Tuning a minibinder against a bacterial metallophosphoesterase

The binder covers a patch of beta strands and adjoining loops on a bacterial metallophosphoesterase. The strands offer backbone groups for hydrogen bonding and several hydrophobic side chains, with charged residues around them.

The target sequence is: MKILVISDIHGNIDALEAVWNREGGADEIICAGDLTDYGVFPKEVIGWIKRHNVRVVKGNHDAHTVHIFRDTPWKQVQPGEFKWVHHTCGQLGGENIAYLDRLPETLYLEADGAGYLICHQYGTGYETVESSDQFNRFWNSHVKEMGKTVKEKRMVFGHTHRQGIHILGENLLWLNPGSVSYRRPDDPSKNAEYMVIQDGTISFRSVPYDRSRSLKAAYEYLEKNIMMTTELQDAFFFFGDAATSREPLPESGLSSGDLQGCDQ

The starting minibinder is: MTDEELKKVEIIHKLYRRVNKDGKDVWVLETLIRPKGSKKPPKKETKEYDATKPELEVEIPPLRVGKPPKIIEIKNEN

Here is the predicted structure of the unmutated complex.
Amino acid sequence: MKILVISDIHGNIDALEAVWNREGGADEIICAGDLTDYGVFPKEVIGWIKRHNVRVVKGNHDAHTVHIFRDTPWKQVQPGEFKWVHHTCGQLGGENIAYLDRLPETLYLEADGAGYLICHQYGTGYETVESSDQFNRFWNSHVKEMGKTVKEKRMVFGHTHRQGIHILGENLLWLNPGSVSYRRPDDPSKNAEYMVIQDGTISFRSVPYDRSRSLKAAYEYLEKNIMMTTELQDAFFFFGDAATSREPLPESGLSSGDLQGCDQ
Amino acid sequence: MTDEELKKVEIIHKLYRRVNKDGKDVWVLETLIRPKGSKKPPKKETKEYDATKPELEVEIPPLRVGKPPKIIEIKNEN
């Protein structure tokens, strides 16, 4: 069976579609969360997730989006304090927010003789599962009785945006597919990262995607002069050609059409 | 390492992507070895593999602890 494993999509429908187009299909799709925040097209990502029957868990930015939408005066955020989460709230309606709120914290499924426990985050920071004791404690507290007899145990986590495998003991794997969108500031690659599991064999993959629509949205916010400086710097780094995540912003007043010519 | 020696140690393999100190995109394989029950830091071996190609396929040894993942050659993406 072919399993497409994605995480940390962060409203980037263009990256998600590039991943899907590259793979041409899958028998199952697993997402370790963070559908929202940081990106331009969260409504489109949610729509895609629903249409493709993706098995998806709640990420911390999905929970944060629900909190900001319901529990803060996000429509009254002052110029200079507007963030990508506020853009996200403006793109989503109550139905989409309810969908995010209903996402499970964990999912369990079996495929090709292995059990897969899906979760977004380990601990409260950027920790990873580092020992068999940590693995077994987490597994036993989250997997129902039927999953306790499976011989090959695999965990899938997101959040750290770093592709990796930990082999923590006989038949104990911790997995991270990397991030479909919001890469790490120390990584100059701007490609979508993901993982494919084909008949139990694991492949880490990376695909370039068209960043121009997300970059255009960043220039539109620059023109409006409402978005927090660091939020725009991140966007120009991840979606544009800025060399670092703290490169000074371009001057305002450029139209999005002109900026397409400038990127060449 | 003998089967008897393997029963006395905990072995962990970590394979992950990063940019190294030389600015190169790499896959890092860390192998951590520690006597079972020890609270001391484990002994660590590290290997790096070039990650300029966008795909890495990994063979996971079935039903065997202490064996590292087999790195299959990174494939070109067309």

All structures here, and all verdicts on whether a change helps, harms or preserves binding, are computed rather than measured. At the start, the binder's first strand pairs with target Gln163, Ile165 and Ile167, and its fourth with target Ile202 and Phe204. The binder has 78 residues, so higher numbers always belong to the target. Each step is made on, and compared with, the parent sequence, meaning the best design so far.

Step 1 is p.Arg18Asp/p.Pro54Ser/p.Glu57His. In the binder, first-strand Arg18 grazes target Arg162, loop residue Pro54 shares a backbone hydrogen bond with Ser206, and fourth-strand Glu57 rests on Thr201. By the model, the variant is more likely to bind, and it becomes the parent sequence. Asp18 forms a salt bridge with Arg162, despite nearby Asp186. His57 stays on Thr201 and adds a hydrogen bond to Ser203, while Ser54 has no lasting contact. Placing an opposite charge beside Arg162 plausibly helps, though that change is not isolated.

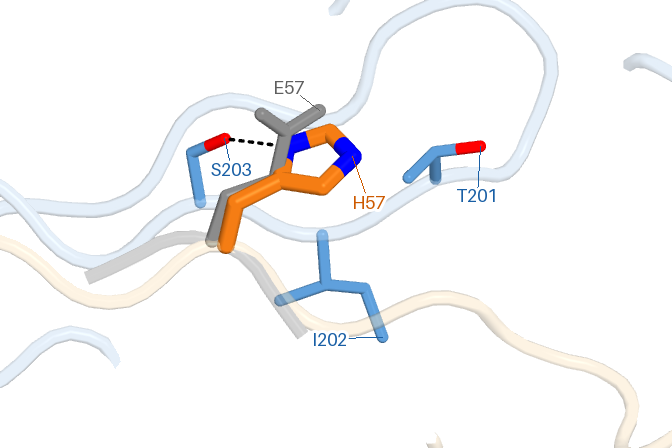
The p.Glu57His change, with the old side chain in gray, the new one in orange, and target Thr201, Ile202 and Ser203 in blue. Here and below, any dashes link polar atoms that lie close in one sampled model; some don't hold up in repeat predictions, and the text doesn't count them.

Step 2, p.His57Glu/p.Pro62Leu, alters the fourth strand, where His57 touches target Thr201 and Ser203 and Pro62 has no stable partner. The model finds binding more likely, so both changes are carried forward. The restored Glu57 makes no lasting contact, but Leu62 settles on target Ile167. Binder Glu10 gains a hydrogen bond to Ser132, while Val65 and Pro69 leave Glu170 and Ile167. Leucine may give better hydrophobic cover for Ile167.

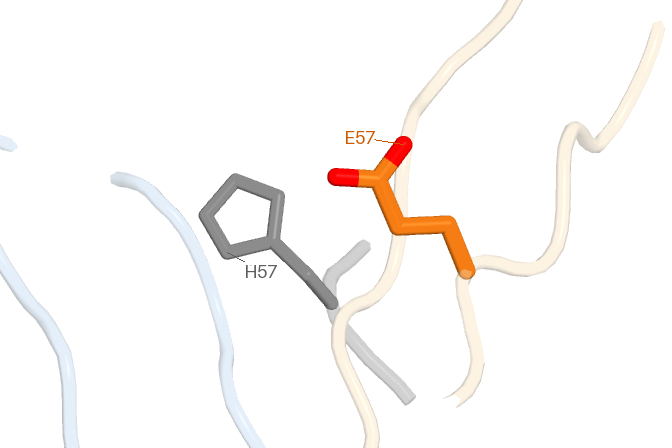
The p.His57Glu change, with the old binder overlaid on the new pose and no target residue near enough to draw.

Step 3 is p.Leu15Thr/p.Asp18Trp/p.Glu73Met. Binder Leu15 meets target Ile165 through both backbone and side chain, and Asp18 pairs with Arg162. Glu73, in the fifth strand, by now makes backbone bonds to Ile202 and Phe204 and leans on Ser203. Predicted binding becomes far less likely, and the parent sequence stays. Thr15 retains only the backbone bond, Trp18 lies against Arg162 without a salt bridge, and Met73 merely touches Phe204. Losses on both strands probably add up.

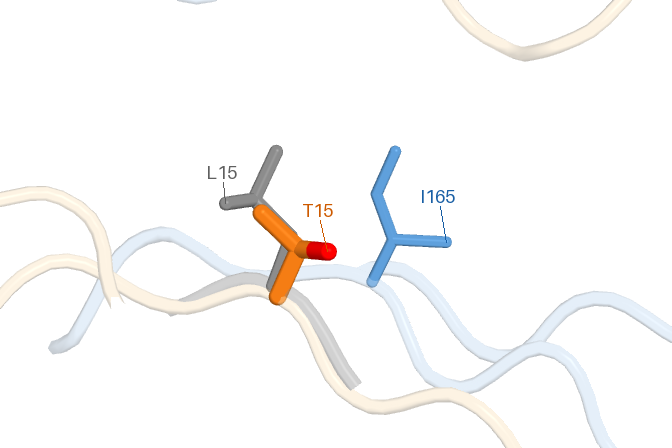
The p.Leu15Thr change beside target Ile165.

Step 4, p.Asn76Leu, replaces a fifth-strand residue that hydrogen bonds to target Ser206. This design is more likely to bind in the model and takes over as the parent sequence. Leu76 packs against target Phe204 and the binder shifts, bringing its Leu62, Arg64 and Lys70 into new contacts with Glu170. The gain may come from nonpolar packing on the aromatic ring, from the new seating, or from both.

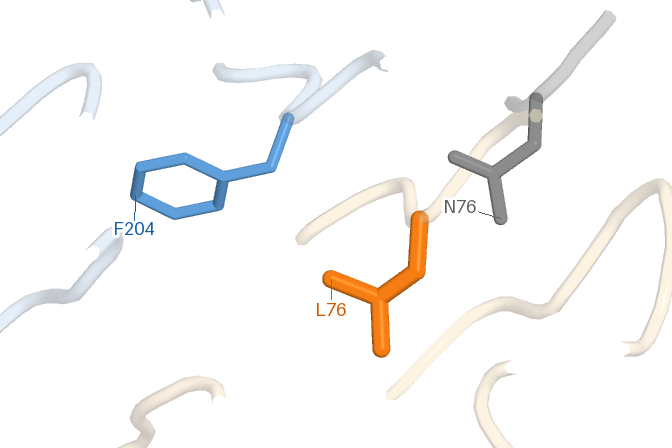
The p.Asn76Leu change beside target Phe204, with the old binder overlaid on the new pose.

Step 5 is p.Leu62Arg/p.Arg64His/p.Ile74Gly. Binder Leu62 covers target Ile167 and Glu170, loop residue Arg64 forms a salt bridge with Glu170, and fifth-strand Ile74 sits against Ile165 and Phe204. The model rates the result far less likely to bind, and it is dropped. In a shifted pose, Arg62 reaches target Glu152 and Asp112 but nears positively charged Arg154, while His64 and Gly74 hold nothing. The new polar contacts apparently cannot replace the hydrophobic packing, and glycine may also loosen the strand.

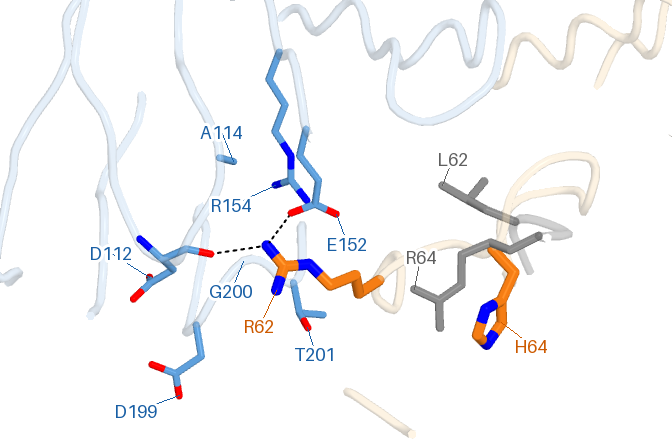
The p.Leu62Arg/p.Arg64His changes with target residues including Asp112, Glu152 and Arg154, the old binder overlaid on the new pose.

Step 6, p.Leu62Lys/p.Glu73Asp, replaces the same leucine on Ile167 and Glu170, along with a glutamate that now only brushes target Thr201 and Ile202. Binding is computed to be much less likely, so neither change is kept. Both new residues lack stable contacts, the binder moves, and its Arg64 leaves Glu170. Losing the leucine is a likely cause, although aspartate also tends to suit strands poorly.

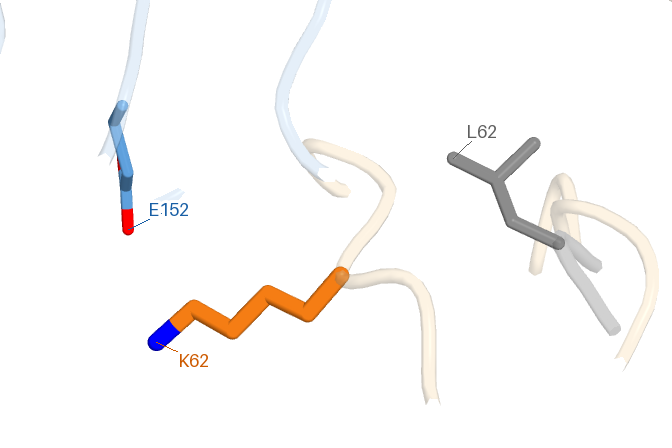
The p.Leu62Lys change near target Glu152, with the old binder overlaid on the new pose.

Step 7 is p.Ile12Thr, at a first-strand position resting on target Leu168. The predicted chance of binding is about the same, and the parent sequence stands. Thr12 still touches Leu168, suggesting that a smaller side chain suffices.

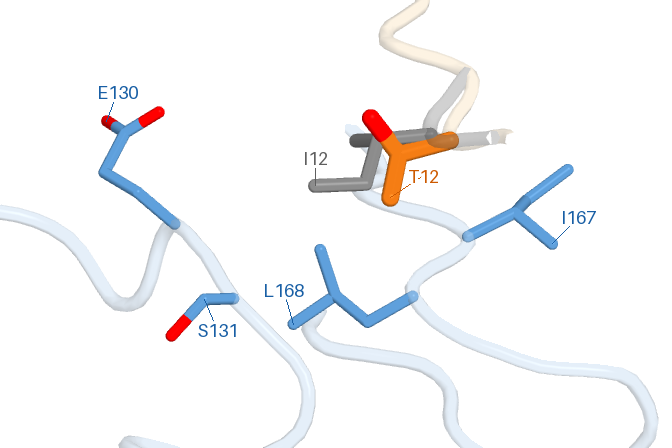
The p.Ile12Thr change among target Glu130, Ser131, Ile167 and Leu168.

Step 8 is p.Glu10Leu/p.Arg64Met/p.Leu76Ile. Binder Glu10 hydrogen bonds to target Ser132, Arg64 pairs with Glu170, and Leu76 lies on Phe204. The model sees little difference, and the changes are not adopted. Leu10 loses the hydrogen bond, Met64 touches Glu170 without a salt bridge, and Ile76 only skims Phe204. Binder Glu77 trades its backbone bond with Ser206 for bonds to target Arg22 and Ser203. The lost contacts may be minor, or offset by the new ones.

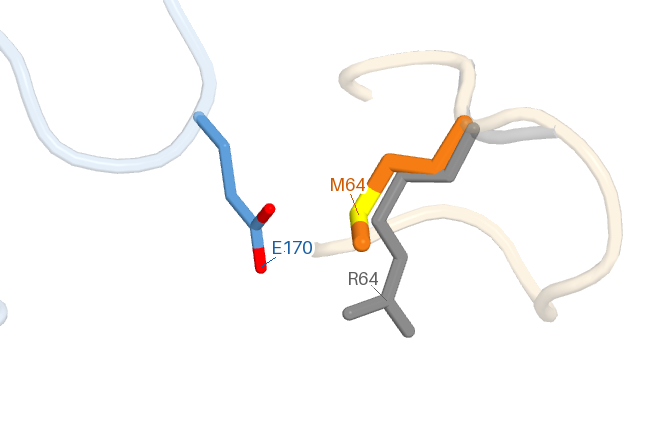
The p.Arg64Met change beside target Glu170.

Step 9, p.Ile12Trp, returns to the isoleucine on target Leu168. By the model, the variant is about as likely to bind as the parent sequence, which remains in place. Trp12 also rests on Leu168, while binder Glu10 loses its bond to Ser132. Since threonine and tryptophan both fit, this site probably has room to spare.

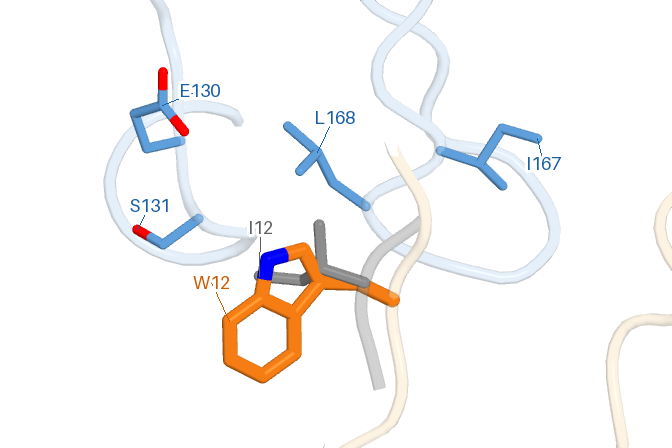
The p.Ile12Trp change among target Glu130, Ser131, Ile167 and Leu168.

Step 10 is p.Ile72Tyr/p.Glu73Leu, in the fifth strand. Ile72 contacts target Ile167, and Glu73 lightly touches Thr201 and Ile202. The modelled likelihood of binding holds level, and neither change is retained. Tyr72 keeps Ile167, reaches Leu173 and hydrogen bonds to the backbone of Asn171, while Leu73 stays marginal. Binder Lys70 loses its bond to the Glu170 backbone, which may cancel the gains.

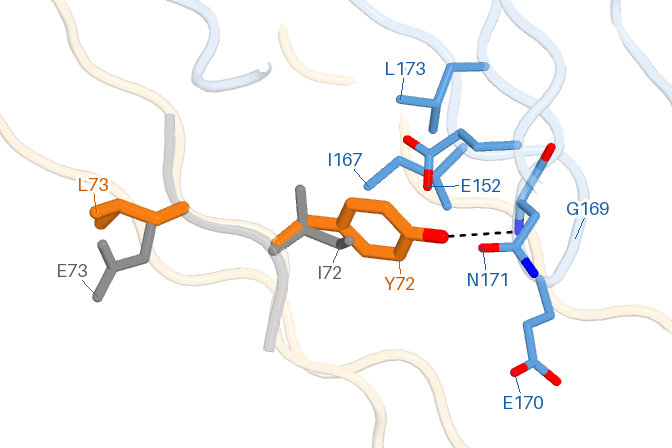
The p.Ile72Tyr/p.Glu73Leu changes with target residues including Ile167, Glu170, Asn171 and Leu173.

Step 11 is p.Leu15Val/p.Asp18Gln/p.Leu62Phe. Binder Leu15 lies on target Ile165, Asp18 pairs with Arg162, and Leu62 covers Ile167 and Glu170. The combination is predicted to be far less likely to bind and is discarded. Val15 keeps just the backbone bond, Gln18 hardly reaches Arg162, and Phe62 finds no stable contact. The lost charge pair may matter, and hydrophobic side chains of a different shape seem unable to reproduce the leucines' packing.

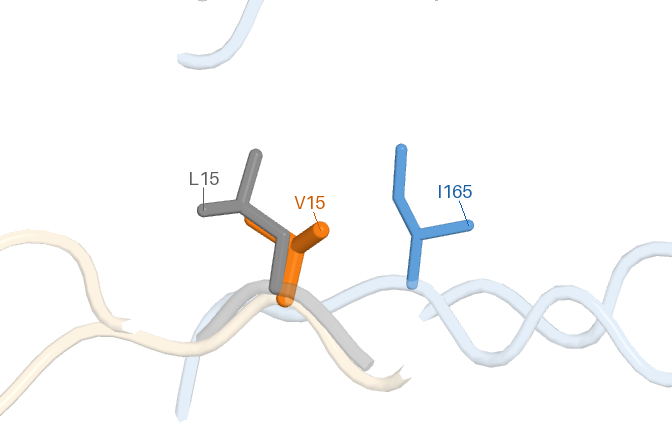
The p.Leu15Val change beside target Ile165.

Step 12 is p.Glu77Gln. This fifth-strand glutamate makes backbone bonds with target Phe204 and Ser206, and lies along Arg205 in a salt bridge. In the model, binding becomes far less likely, so glutamate stays. Gln77 has no lasting contact, the pose shifts, and binder Leu62 comes off Ile167 and Glu170. Glutamine is nearly the same size but neutral, which suggests that the charge helps hold this strand in place.

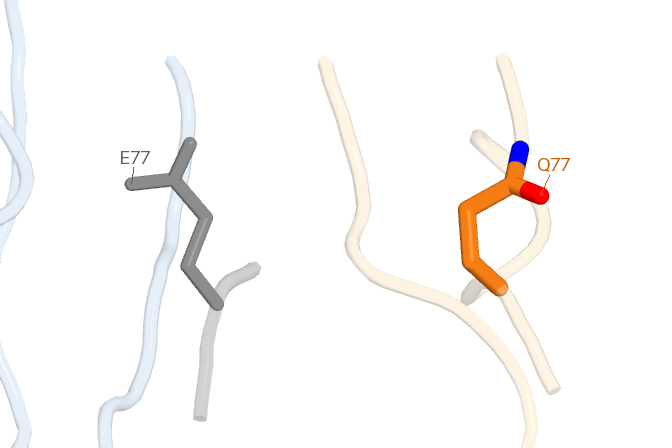
The p.Glu77Gln change, with the old binder overlaid on the new pose and no target residue near enough to draw.

Step 13 is p.Leu15Met/p.Ile60Phe/p.Glu77Leu. Binder Leu15 rests on target Ile165, fourth-strand Ile60 rests on Ile167, and Glu77 grips Phe204, Arg205 and Ser206. The computed chance of binding falls sharply, leaving the parent sequence unchanged. Met15 keeps only its backbone bond, and Phe60 still meets Ile167. Leu77 touches target Arg22 and Arg205 and keeps the Ser206 bond, but has no salt bridge. That loss could contribute, as could the packing lost at binder positions 15, 62 and 64.

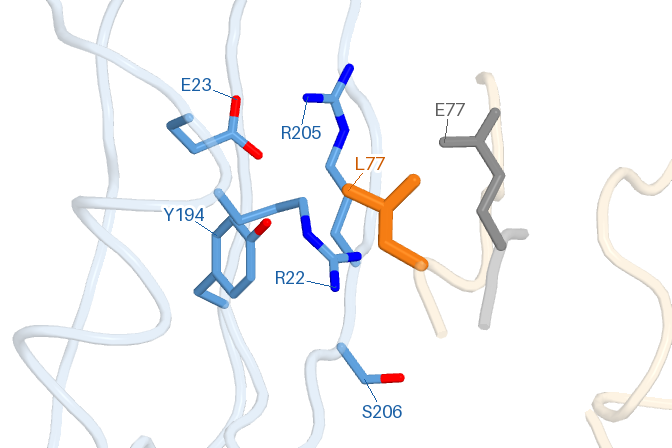
The p.Glu77Leu change with target residues including Arg22, Arg205 and Ser206, the old binder overlaid on the new pose.

Step 14, p.Glu10Phe, replaces the first-strand residue that hydrogen bonds to target Ser132. The model finds binding about equally likely, and the change is set aside. Phe10 makes no stable contact, so the hydrogen bond appears dispensable.

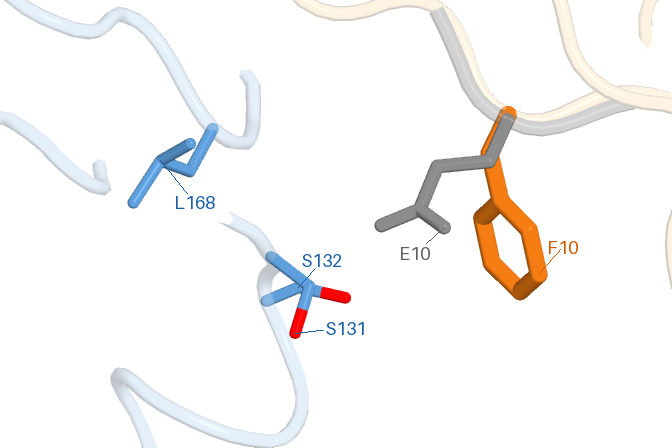
The p.Glu10Phe change near target Ser131, Ser132 and Leu168.

Step 15 is p.Lys14Leu/p.Ile60Ala. First-strand Lys14 forms a salt bridge with target Glu130 and leans on His166, while Ile60 contacts Ile167. This variant is much less likely to bind, by the model, and is not kept. Leu14 touches both of the lysine's partners without pairing charges, and Ala60 loses contact. The binder shifts, with its Leu63 and Pro69 replacing Leu62 on Ile167. The missing charge, the shortened side chain or both could be responsible.

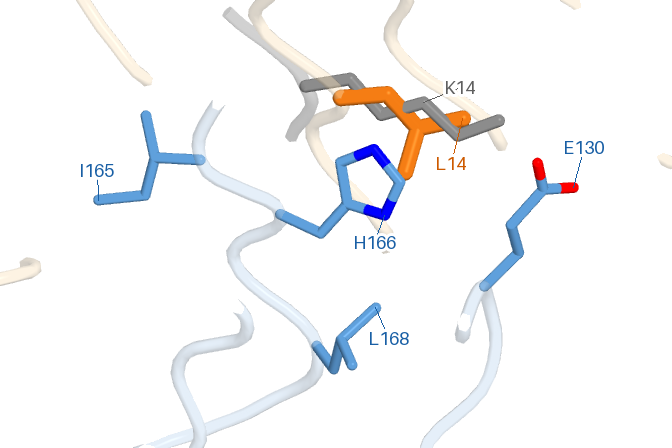
The p.Lys14Leu change among target Glu130, Ile165, His166 and Leu168.

Step 16, p.Asn78Glu, alters the binder's C-terminal residue, which hydrogen bonds to target Ser206. The predicted likelihood of binding drops steeply, and asparagine is retained. Glu78 has no stable partner, and binder Leu62 and Arg64 lose their packing as the pose moves. The hydrogen bond may secure the end of the strand, but the local contacts do not fully explain so large an effect.

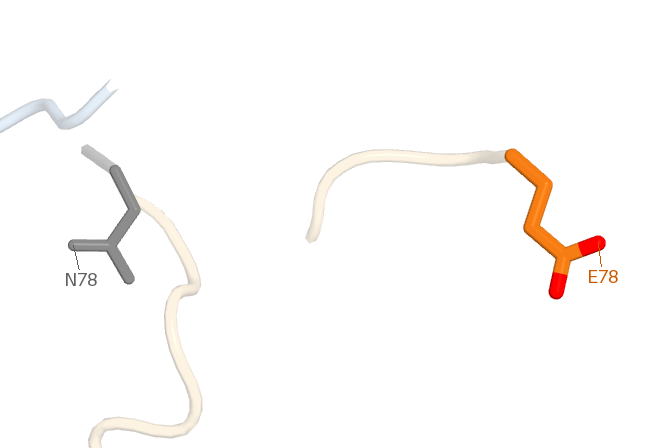
The p.Asn78Glu change, with the old binder overlaid on the new pose and no target residue near enough to draw.

Step 17 is p.Arg64Val, at the loop arginine that lies against target Glu170 in a salt bridge. Modelled binding is about as likely as before, and the parent sequence is kept. Val64 still touches Glu170, and binder Lys67 takes over the salt bridge, probably compensating for the arginine.

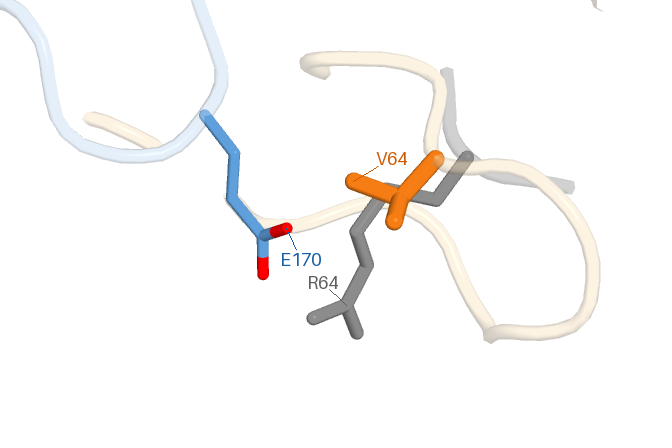
The p.Arg64Val change beside target Glu170.

The best design overall comes from step 4 and carries p.Arg18Asp/p.Pro54Ser/p.Pro62Leu/p.Asn76Leu. By the model, it is far more likely to bind than the starting design, and its interface is predicted with confidence.

Its sequence is: MTDEELKKVEIIHKLYRDVNKDGKDVWVLETLIRPKGSKKPPKKETKEYDATKSELEVEIPLLRVGKPPKIIEIKLEN

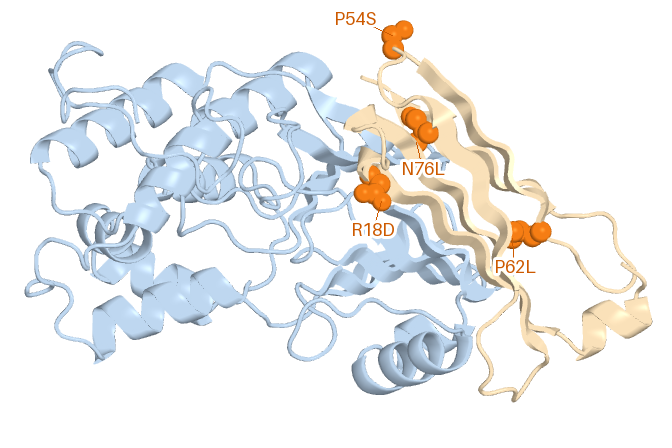
The whole final complex, with the target in pale blue, the binder in pale orange, and side chains that differ from the start as orange spheres.

The predictions favor a binder that pairs backbones with two stretches of this target: its first strand along Gln163 to Ile167, and its fifth along Ile202 to Ser206. They favor aliphatic side chains over target Ile165, Ile167 and Phe204, supplied by binder Leu15, Ile60, Leu62, Ile72, Ile74 and Leu76. Of these, only the benefit of Leu76 is shown by a single change. Around that core, the preferred design matches charges, with binder Glu77 on Arg205, Asp18 on Arg162 and Lys14 on Glu130, and keeps Asn78 on Ser206. Binder positions 10, 12, 64, 72 and 73 accept some variation without predicted gain.

The clearest things to avoid are neutralizing binder Glu77 and placing glutamate at position 78. With less certainty, because the changes come in groups, the predictions also disfavor replacing Leu15, putting a positive or aromatic residue at 62, shrinking Ile60 or Ile74, and removing the charges at 14 and 18.